# Side-chain changes in a minibinder against a plasmid stabilization protein

The target was a plasmid stabilization protein from the Terrabacteria group.

Target sequence: MEKMPRYKIVVSDRACQMLAVHVRFLAEKNPDAARKTKNELLHAIRSLAQMPERYPFLEAEFIPSNKYHKMFVDKWYLVLYQIQDEIVYVDFIVDCRQDYRWLVR

Starting binder sequence: HETPGEIIERLKRFFKETGNPVMLFGVVSAALENMIAAGASEEDIKRHEELRQVAIDAIKKLF

Folding the sequences together gives this model.
């Protein structure tokens, strides 16, 4: 079987902080849901080591249309990442119900 | 009432025992909010900010 290329995953400090803030906010209301969401975000982001091109580009006002790939996790969370030289750069983890365009530009 | 130094050591033990950097980030952030509201010294705030960065760095290692 032909081996699939593996991408290195680099998660920014900002994305890590965003994850932690989202998980803390949810934990204040439902600790079990917070743990599940944390694990789903971790699993989904780790999965980008393989075939990260499978998710489409983000299309949003004031954001270059071919810059960020978008991956939805657990309904409300949007992981924004770029791919360069077999490295996946996870730049943002946002709540899609908020106006994140301000944060991403 | 705990001193800022006692809080730092308790939070470090919490992290060592749980291995949960996302939870560490949350509890350190809450302590910082309380300290800032209470007018804590710049030095005490900086020490907690450094621990918060330890949590961020540990979260990065989960990936």

All structures and effects on binding were computed rather than measured, with each outcome reflecting how a structure prediction model scored the interface.

## 1. Position 20

The first candidate changed N to D at binder position 20, and its predicted binding was stronger than that of the starting design. In this loop, N20 had only grazed target K38, whereas D20 formed a salt bridge with it. The two side chains are nearly the same size, so the gain probably came from placing a negative charge beside the lysine. This candidate became the baseline.

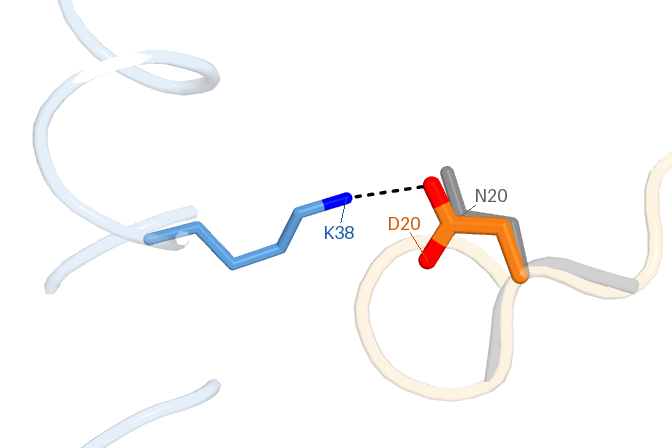
N to D at position 20 beside target K38, with the old side chain in gray, the new one in orange and the target in blue. Dashes in these pictures mark polar contacts in a single prediction; the text counts only contacts that most of the models share.

## 2. Positions 25, 56, 60 and 63

This candidate combined F to I at position 25, I to K at 56, K to Y at 60 and F to Y at 63. It was far inferior by the score and was set aside. In the baseline, binder F25 had rested on target Q17, A20 and V21, and binder I56 on target D13 and Q17. Binder K60 had paired with target D13, while binder F63 lay against target V11, L42 and I45. The model could not place the candidate reliably, and no single change could be blamed.

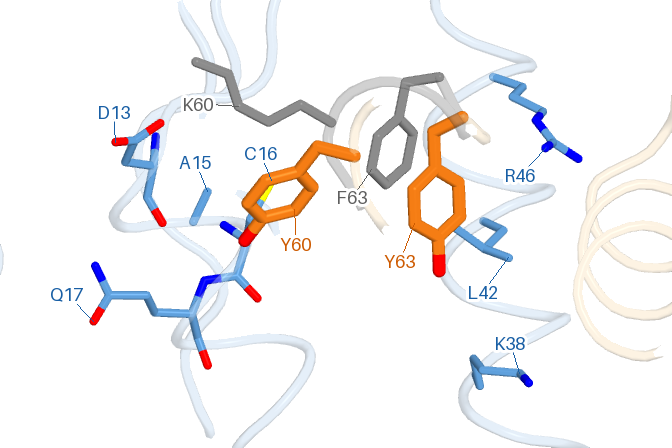
F to Y at position 63 and K to Y at 60, laid onto the baseline pose near target D13, C16, L42 and R46.

## 3. Position 27

Changing V to N at position 27 left predicted binding about the same. V27, in the second helix, had made no consistent contact with the target, and N27 only brushed target R24. Elsewhere, binder F25 lost its contact with target V21. Neither shift appeared to matter much, and the baseline kept valine.

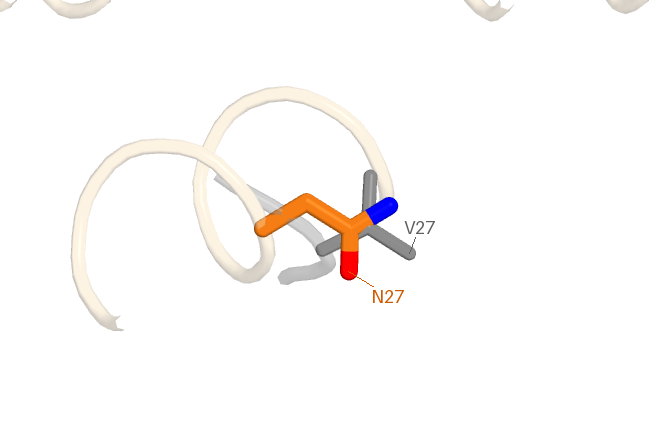
V to N at position 27, with no target residue close enough to be drawn.

## 4. Positions 22, 26, 56 and 60

With V to T at position 22, G to K at 26, I to H at 56 and K to H at 60, predicted binding was far weaker, and the baseline stood. Binder V22 had nestled among target L19, A20, V23 and K38, and binder G26 had lain just within reach of target R24. No dependable binding mode emerged. Possible causes included a hydroxyl in a largely nonpolar patch, a long positive side chain near arginine, and disruption of the contacts that binder I56 and K60 had made with target D13.

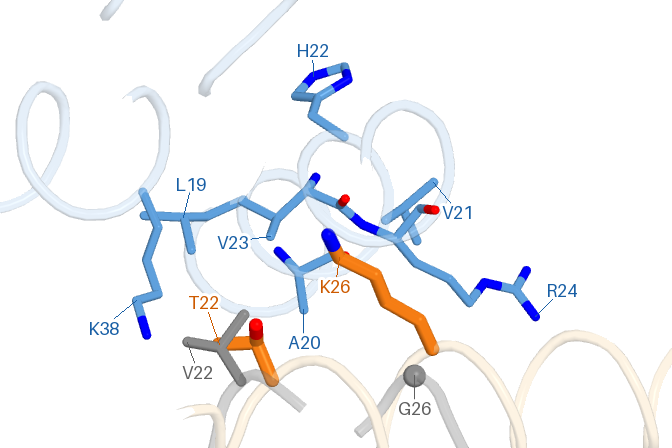
G to K at position 26 and V to T at 22, superimposed on the baseline pose near target L19, A20, V23, R24 and K38.

## 5. Positions 25, 53, 56 and 63

The changes were F to I at position 25, Q to H at 53, I to H at 56 and F to I at 63. By the score, the candidate was far inferior, and none was kept. Three packing residues had been replaced, along with binder Q53, which had hydrogen-bonded to target D13. The new complex was too uncertain to show which contacts survived.

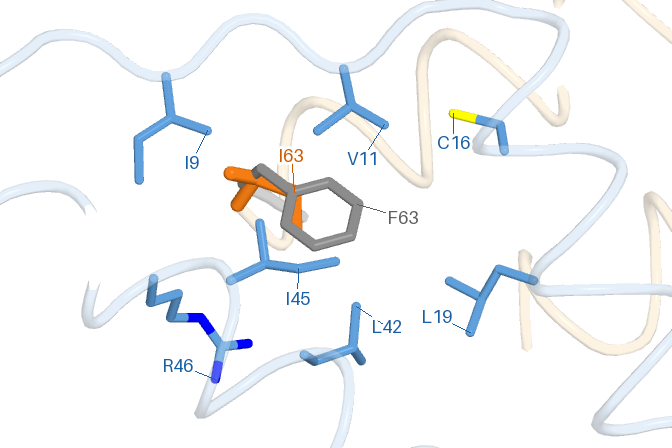
F to I at position 63, with target I9, V11, L42, I45 and R46 among the residues drawn.

## 6. Positions 25, 33, 56 and 60

Next came F to W at position 25, E to D at 33, I to K at 56 and K to L at 60. Predicted binding was much weaker, so the baseline remained. Two salt bridges had involved these positions: binder E33 with target R24, and binder K60 with target D13. Aspartate has less reach than glutamate and leucine has no charge, so both may have suffered. The packing at binder positions 25 and 56 could equally have been at fault, since no trustworthy pose was obtained.

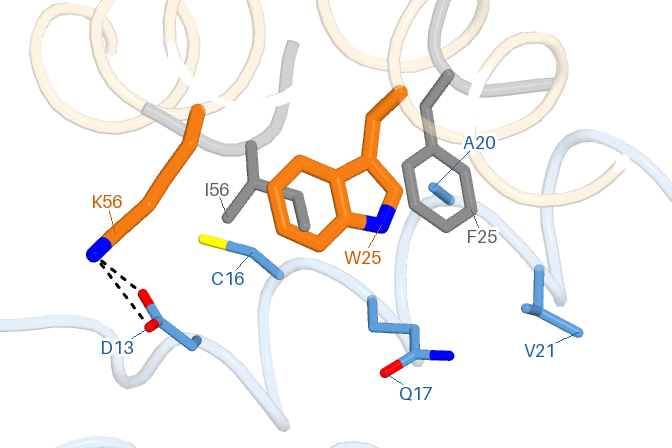
F to W at position 25 and I to K at 56, with target D13, C16, Q17, A20 and V21.

## 7. Position 25

A single change, F to L at position 25, made predicted binding far stronger. From the second helix, L25 still contacted target Q17 and A20, but it exchanged target V21 for C16. Other contacts appeared: binder M23 met target A27, binder K60 packed against target D13, and binder F63 reached target I9. Binder V22 lost its contact with target A20, binder E33 its salt bridge to target R24, and binder Q53 its hydrogen bond to target D13.

Leucine probably fitted the target helix better than the rigid aromatic ring, letting the whole binder settle differently. The new baseline carried D20 and L25.

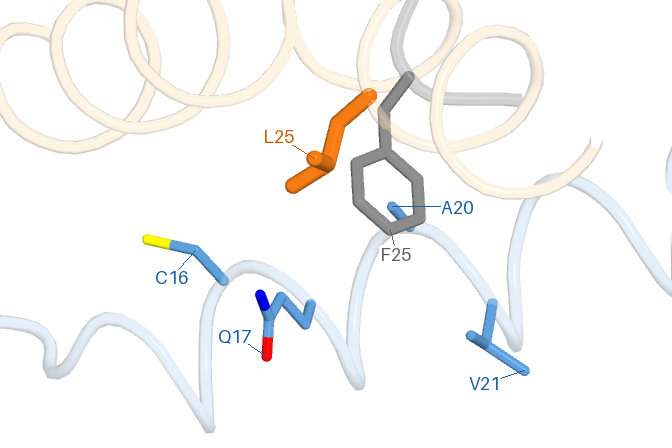
F to L at position 25, with target C16, Q17, A20 and V21.

## 8. Positions 8, 25, 27 and 62

This candidate carried I to F at position 8, L to A at 25, V to F at 27 and L to Q at 62. It was roughly level with the baseline by the score and was not adopted. Binder position 8 had no lasting target contact before or after. Binder A25 gave up leucine's packing and only skimmed target A20, while binder Q62 lost target L42 but kept a backbone hydrogen bond to target R46. Meanwhile, binder F27 lay against target R24, and binder Q53 regained its hydrogen bond to target D13. Gains may have offset losses.

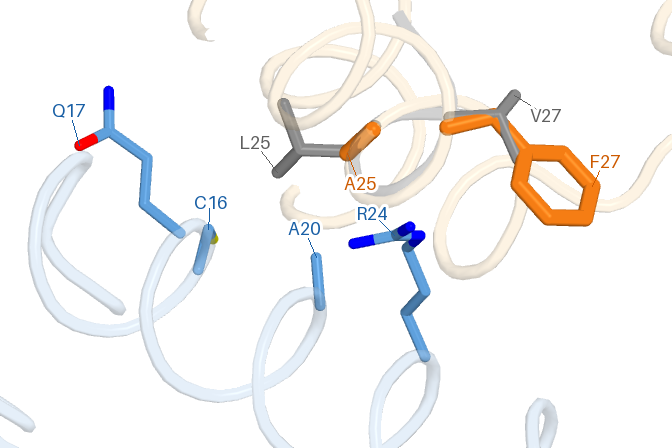
L to A at position 25 and V to F at 27, with target C16, Q17, A20 and R24.

## 9. Position 63

After a change of F to R at position 63, predicted binding was far weaker. F63, the binder's last residue, had been tucked against target I9, V11, L42, I45 and R46. The arginine candidate could not be positioned with confidence. Its charge was probably a poor match for a mostly hydrophobic site bordered by another arginine. The baseline kept F63.

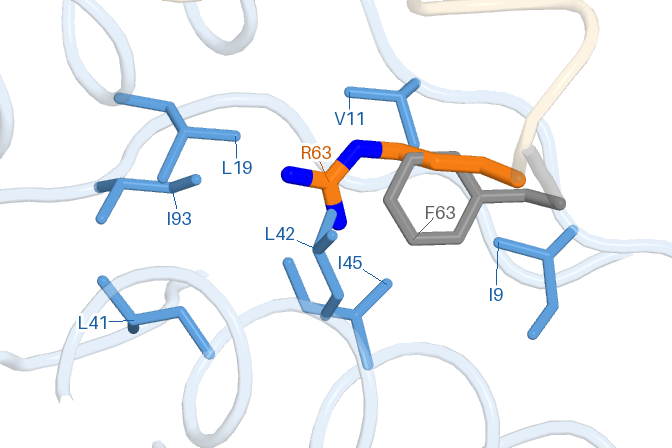
F to R at position 63, laid onto the baseline pose among target residues including I9, V11, L42 and I45.

## 10. Position 20

Changing D to L at position 20 gave a candidate far inferior by the score. The salt bridge to target K38 gave way to a glancing contact. Binder M23 lost target A27 and binder F63 lost target R46, although binder A30 gained packing against target R24. Leucine offers a lysine neither a charge nor a hydrogen bond acceptor, which likely explained the decline. D20 stayed.

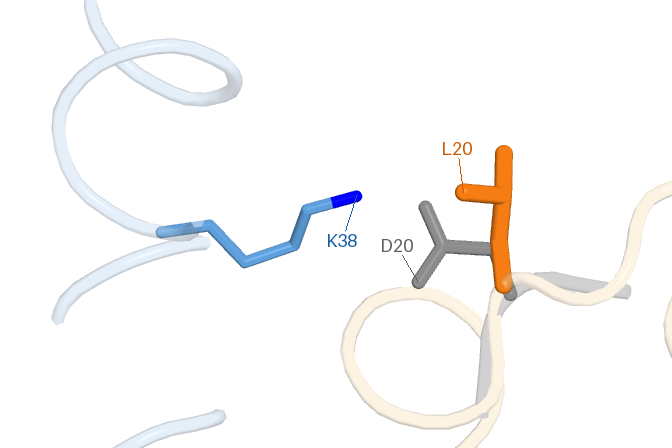
D to L at position 20 beside target K38.

## 11. Positions 20, 30, 59 and 62

Together, D to F at position 20, A to F at 30, I to E at 59 and L to F at 62 made predicted binding much weaker, and all were dropped. The model found no convincing arrangement. The changes removed the acidic partner of target K38 and put a charge where binder I59 had covered target C16. They also added bulk near target R24 and L42. Any of these could have contributed.

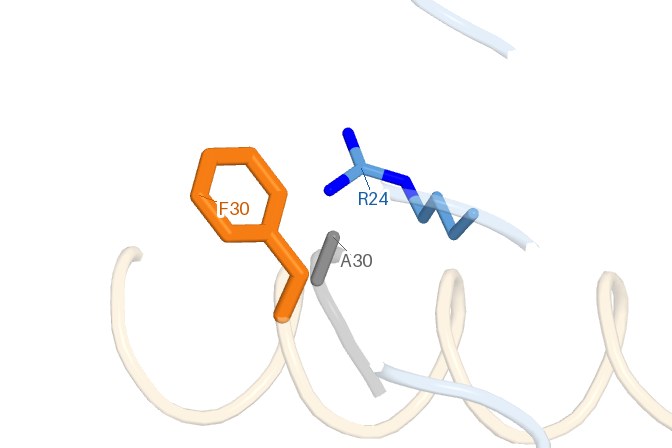
A to F at position 30, overlaid on the baseline pose beside target R24.

## 12. Position 63

The candidate with F to N at position 63 was inferior by the score and was not retained. Binder N63 still contacted target I9, but no longer V11, L42, I45 or R46. Binder V22 regained target A20. A small polar amide apparently could not cover the hydrophobic patch as the ring had, though it cost less than arginine.

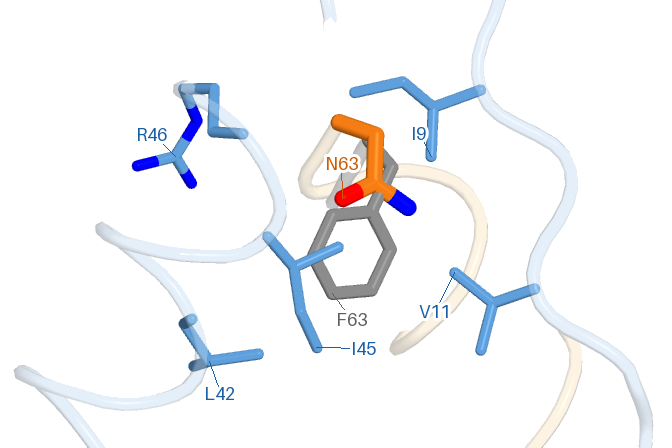
F to N at position 63, with target I9, V11, L42, I45 and R46.

## 13. Positions 22, 26, 30 and 59

This candidate introduced V to K at position 22, G to Y at 26, A to Q at 30 and I to V at 59. Its predicted binding was far weaker, leaving the baseline in place. Binder V22 had contacted target L19, V23 and K38, an unpromising setting for a positive charge. Binder G26 and A30 had lightly touched target R24, so larger residues may have crowded the helices, while valine shortened the side chain facing target C16. Without a reliable pose, these explanations remained tentative.

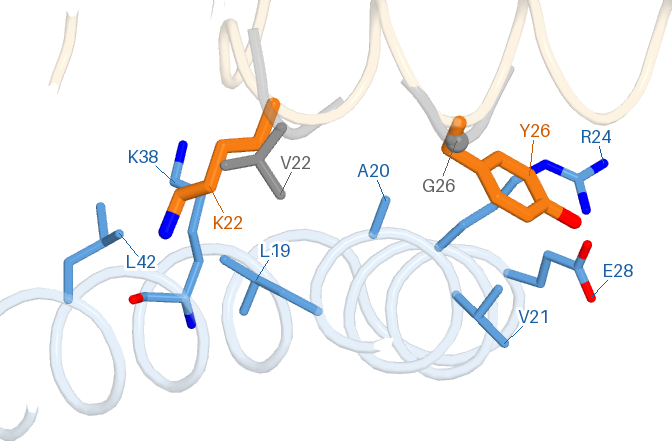
G to Y at position 26 and V to K at 22, laid onto the baseline pose near target L19, A20, R24 and K38.

## 14. Position 55

Predicted binding was weaker with A to G at position 55. Neither residue made steady contact with the target, so direct contacts did not explain the result. Glycine tends to destabilize helices and may have loosened the binder's third helix. Elsewhere, binder M23 lost target A27 and binder V22 gained target A20. Alanine was retained.

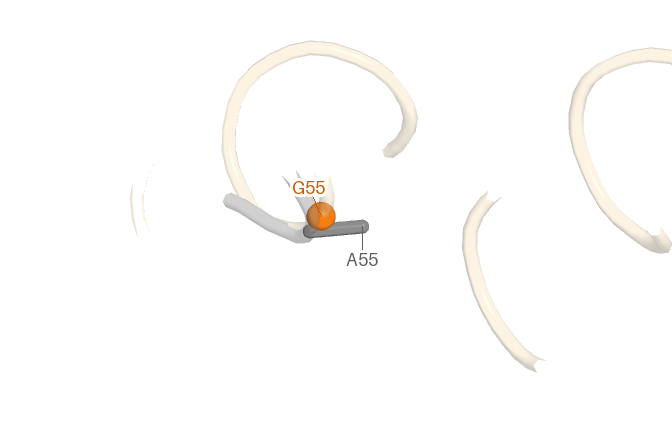
A to G at position 55, with no target residue near enough to be shown.

## 15. Position 20

A change of D to Q at position 20 was about even with the baseline by the score. Binder Q20 replaced the salt bridge to target K38 with a hydrogen bond, and binder M23 lost target A27. A full charge therefore seemed unnecessary, provided a polar group engaged the lysine. Glutamine's extra length may have allowed a bond that the original asparagine had not made. The baseline kept D20.

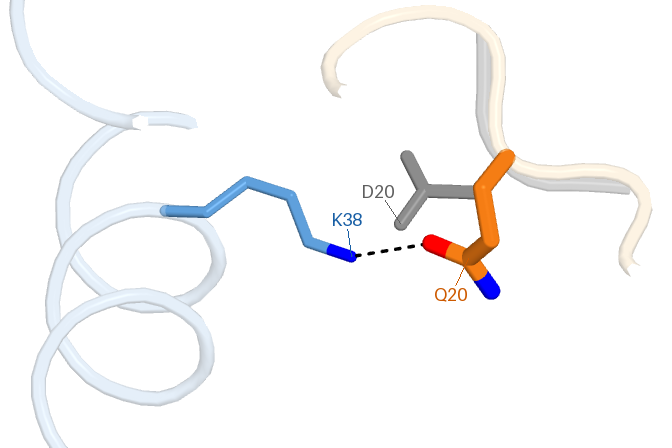
D to Q at position 20 beside target K38.

## 16. Positions 25, 52, 60 and 62

Combining L to A at position 25, R to Y at 52, K to L at 60 and L to K at 62 produced a candidate far inferior by the score, which was discarded. Binder L60 lay against target V11 and C16 but had no salt bridge to D13. Binder A25 scarcely reached target A20, binder K62 kept only the backbone hydrogen bond to target R46, and binder F63 lost target I9. New packing of binder Y52 against target Q17 and binder A30 against target R24 evidently did not compensate. Because A25 had been tolerated in candidate 8, the lost salt bridge and the positive charge near target R46 were plausible causes, though neither was isolated.

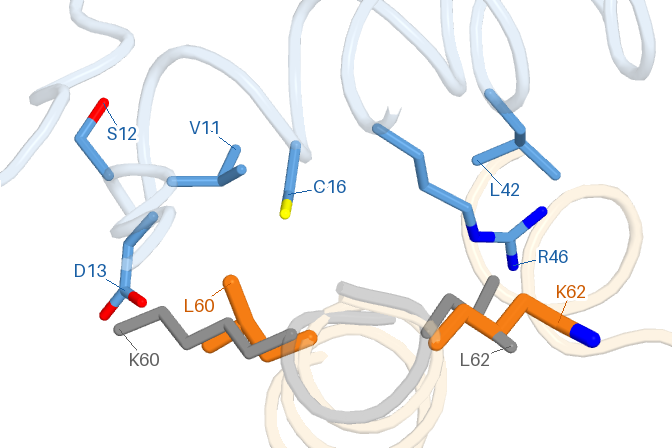
K to L at position 60 and L to K at 62, with target V11, S12, D13, C16, L42 and R46.

## 17. Position 62

On its own, L to Q at position 62 left predicted binding essentially unchanged. Packing against target L42 disappeared, while the backbone hydrogen bond to target R46 persisted. The leucine side chain at the end of the third helix thus appeared to contribute little, although it remained in the baseline.

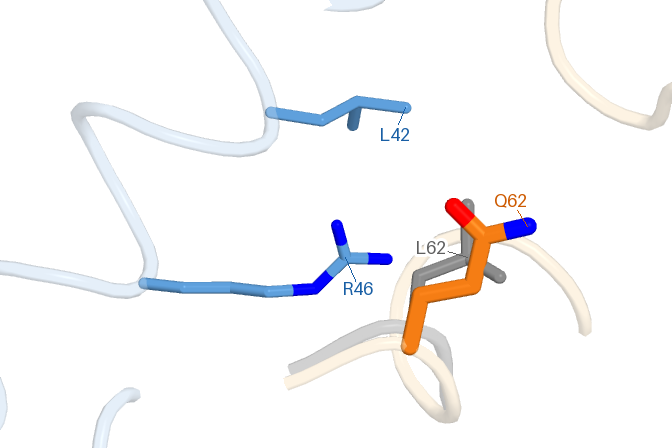
L to Q at position 62, with target L42 and R46.

## 18. Positions 21, 27, 53 and 54

This candidate combined P to A at position 21, V to N at 27, Q to R at 53 and V to I at 54. It was superior by the score, and all four changes entered the baseline. Where their predecessors had made only faint contact, binder R53 formed a salt bridge with target D13 and binder N27 hydrogen-bonded to target R24. Binder S29 gained a hydrogen bond to target Q17, and binder V22 regained target A20. Binder positions 21 and 54 still had no steady target contact.

The new salt bridge was an attractive explanation, especially as N27 alone had made little difference on an earlier baseline. However, R53 was never tested alone, so the gain belonged to the set.

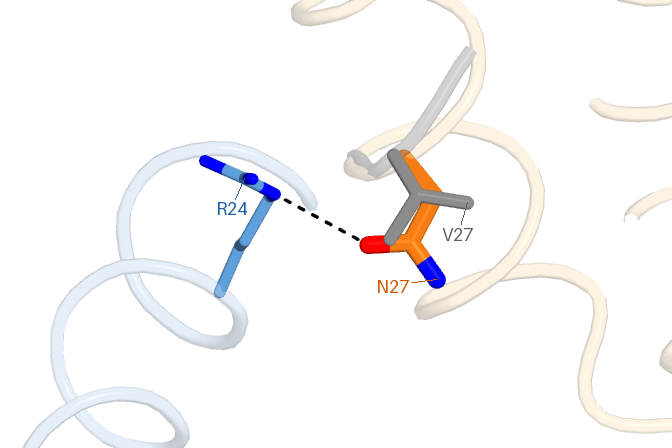
V to N at position 27 beside target R24.

## The best design and what the target favored

Candidate 18 was the best overall, with predicted binding far stronger than at the start. It carried D20, A21, L25, N27, R53 and I54.

Final binder sequence: HETPGEIIERLKRFFKETGDAVMLLGNVSAALENMIAAGASEEDIKRHEELRRIAIDAIKKLF

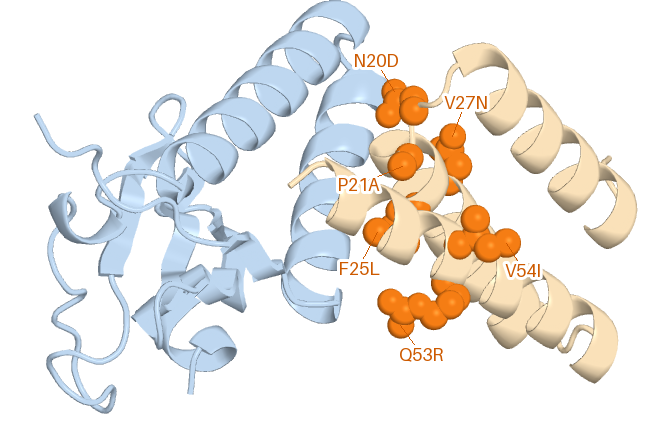
The whole final complex, with the target in pale blue, the binder in pale orange and the side chains that differ from the start as orange spheres.

The clearest preferences came from single changes. The predictions favored leucine over phenylalanine at binder position 25, against target C16, Q17 and A20. At binder position 63 they favored phenylalanine, covering target I9, V11, L42 and I45. At binder position 20 they favored a polar partner for target K38, either aspartate or glutamine.

Other preferences were less certain because they rested on grouped changes. The best model placed nonpolar binder V22, I56 and I59 along the target helix and kept binder positions 26 and 30 small. It also paired positive binder R53 and K60 with target D13, and offered hydrogen bonds to target Q17 and R24. Binder position 62, which bonded through the backbone, accepted glutamine even as a lone change.

The predictions disfavored arginine or asparagine at binder position 63, leucine at 20 and glycine within the helix at 55. Every candidate that replaced binder K60 also had far weaker predicted binding, although each altered other interface residues at the same time.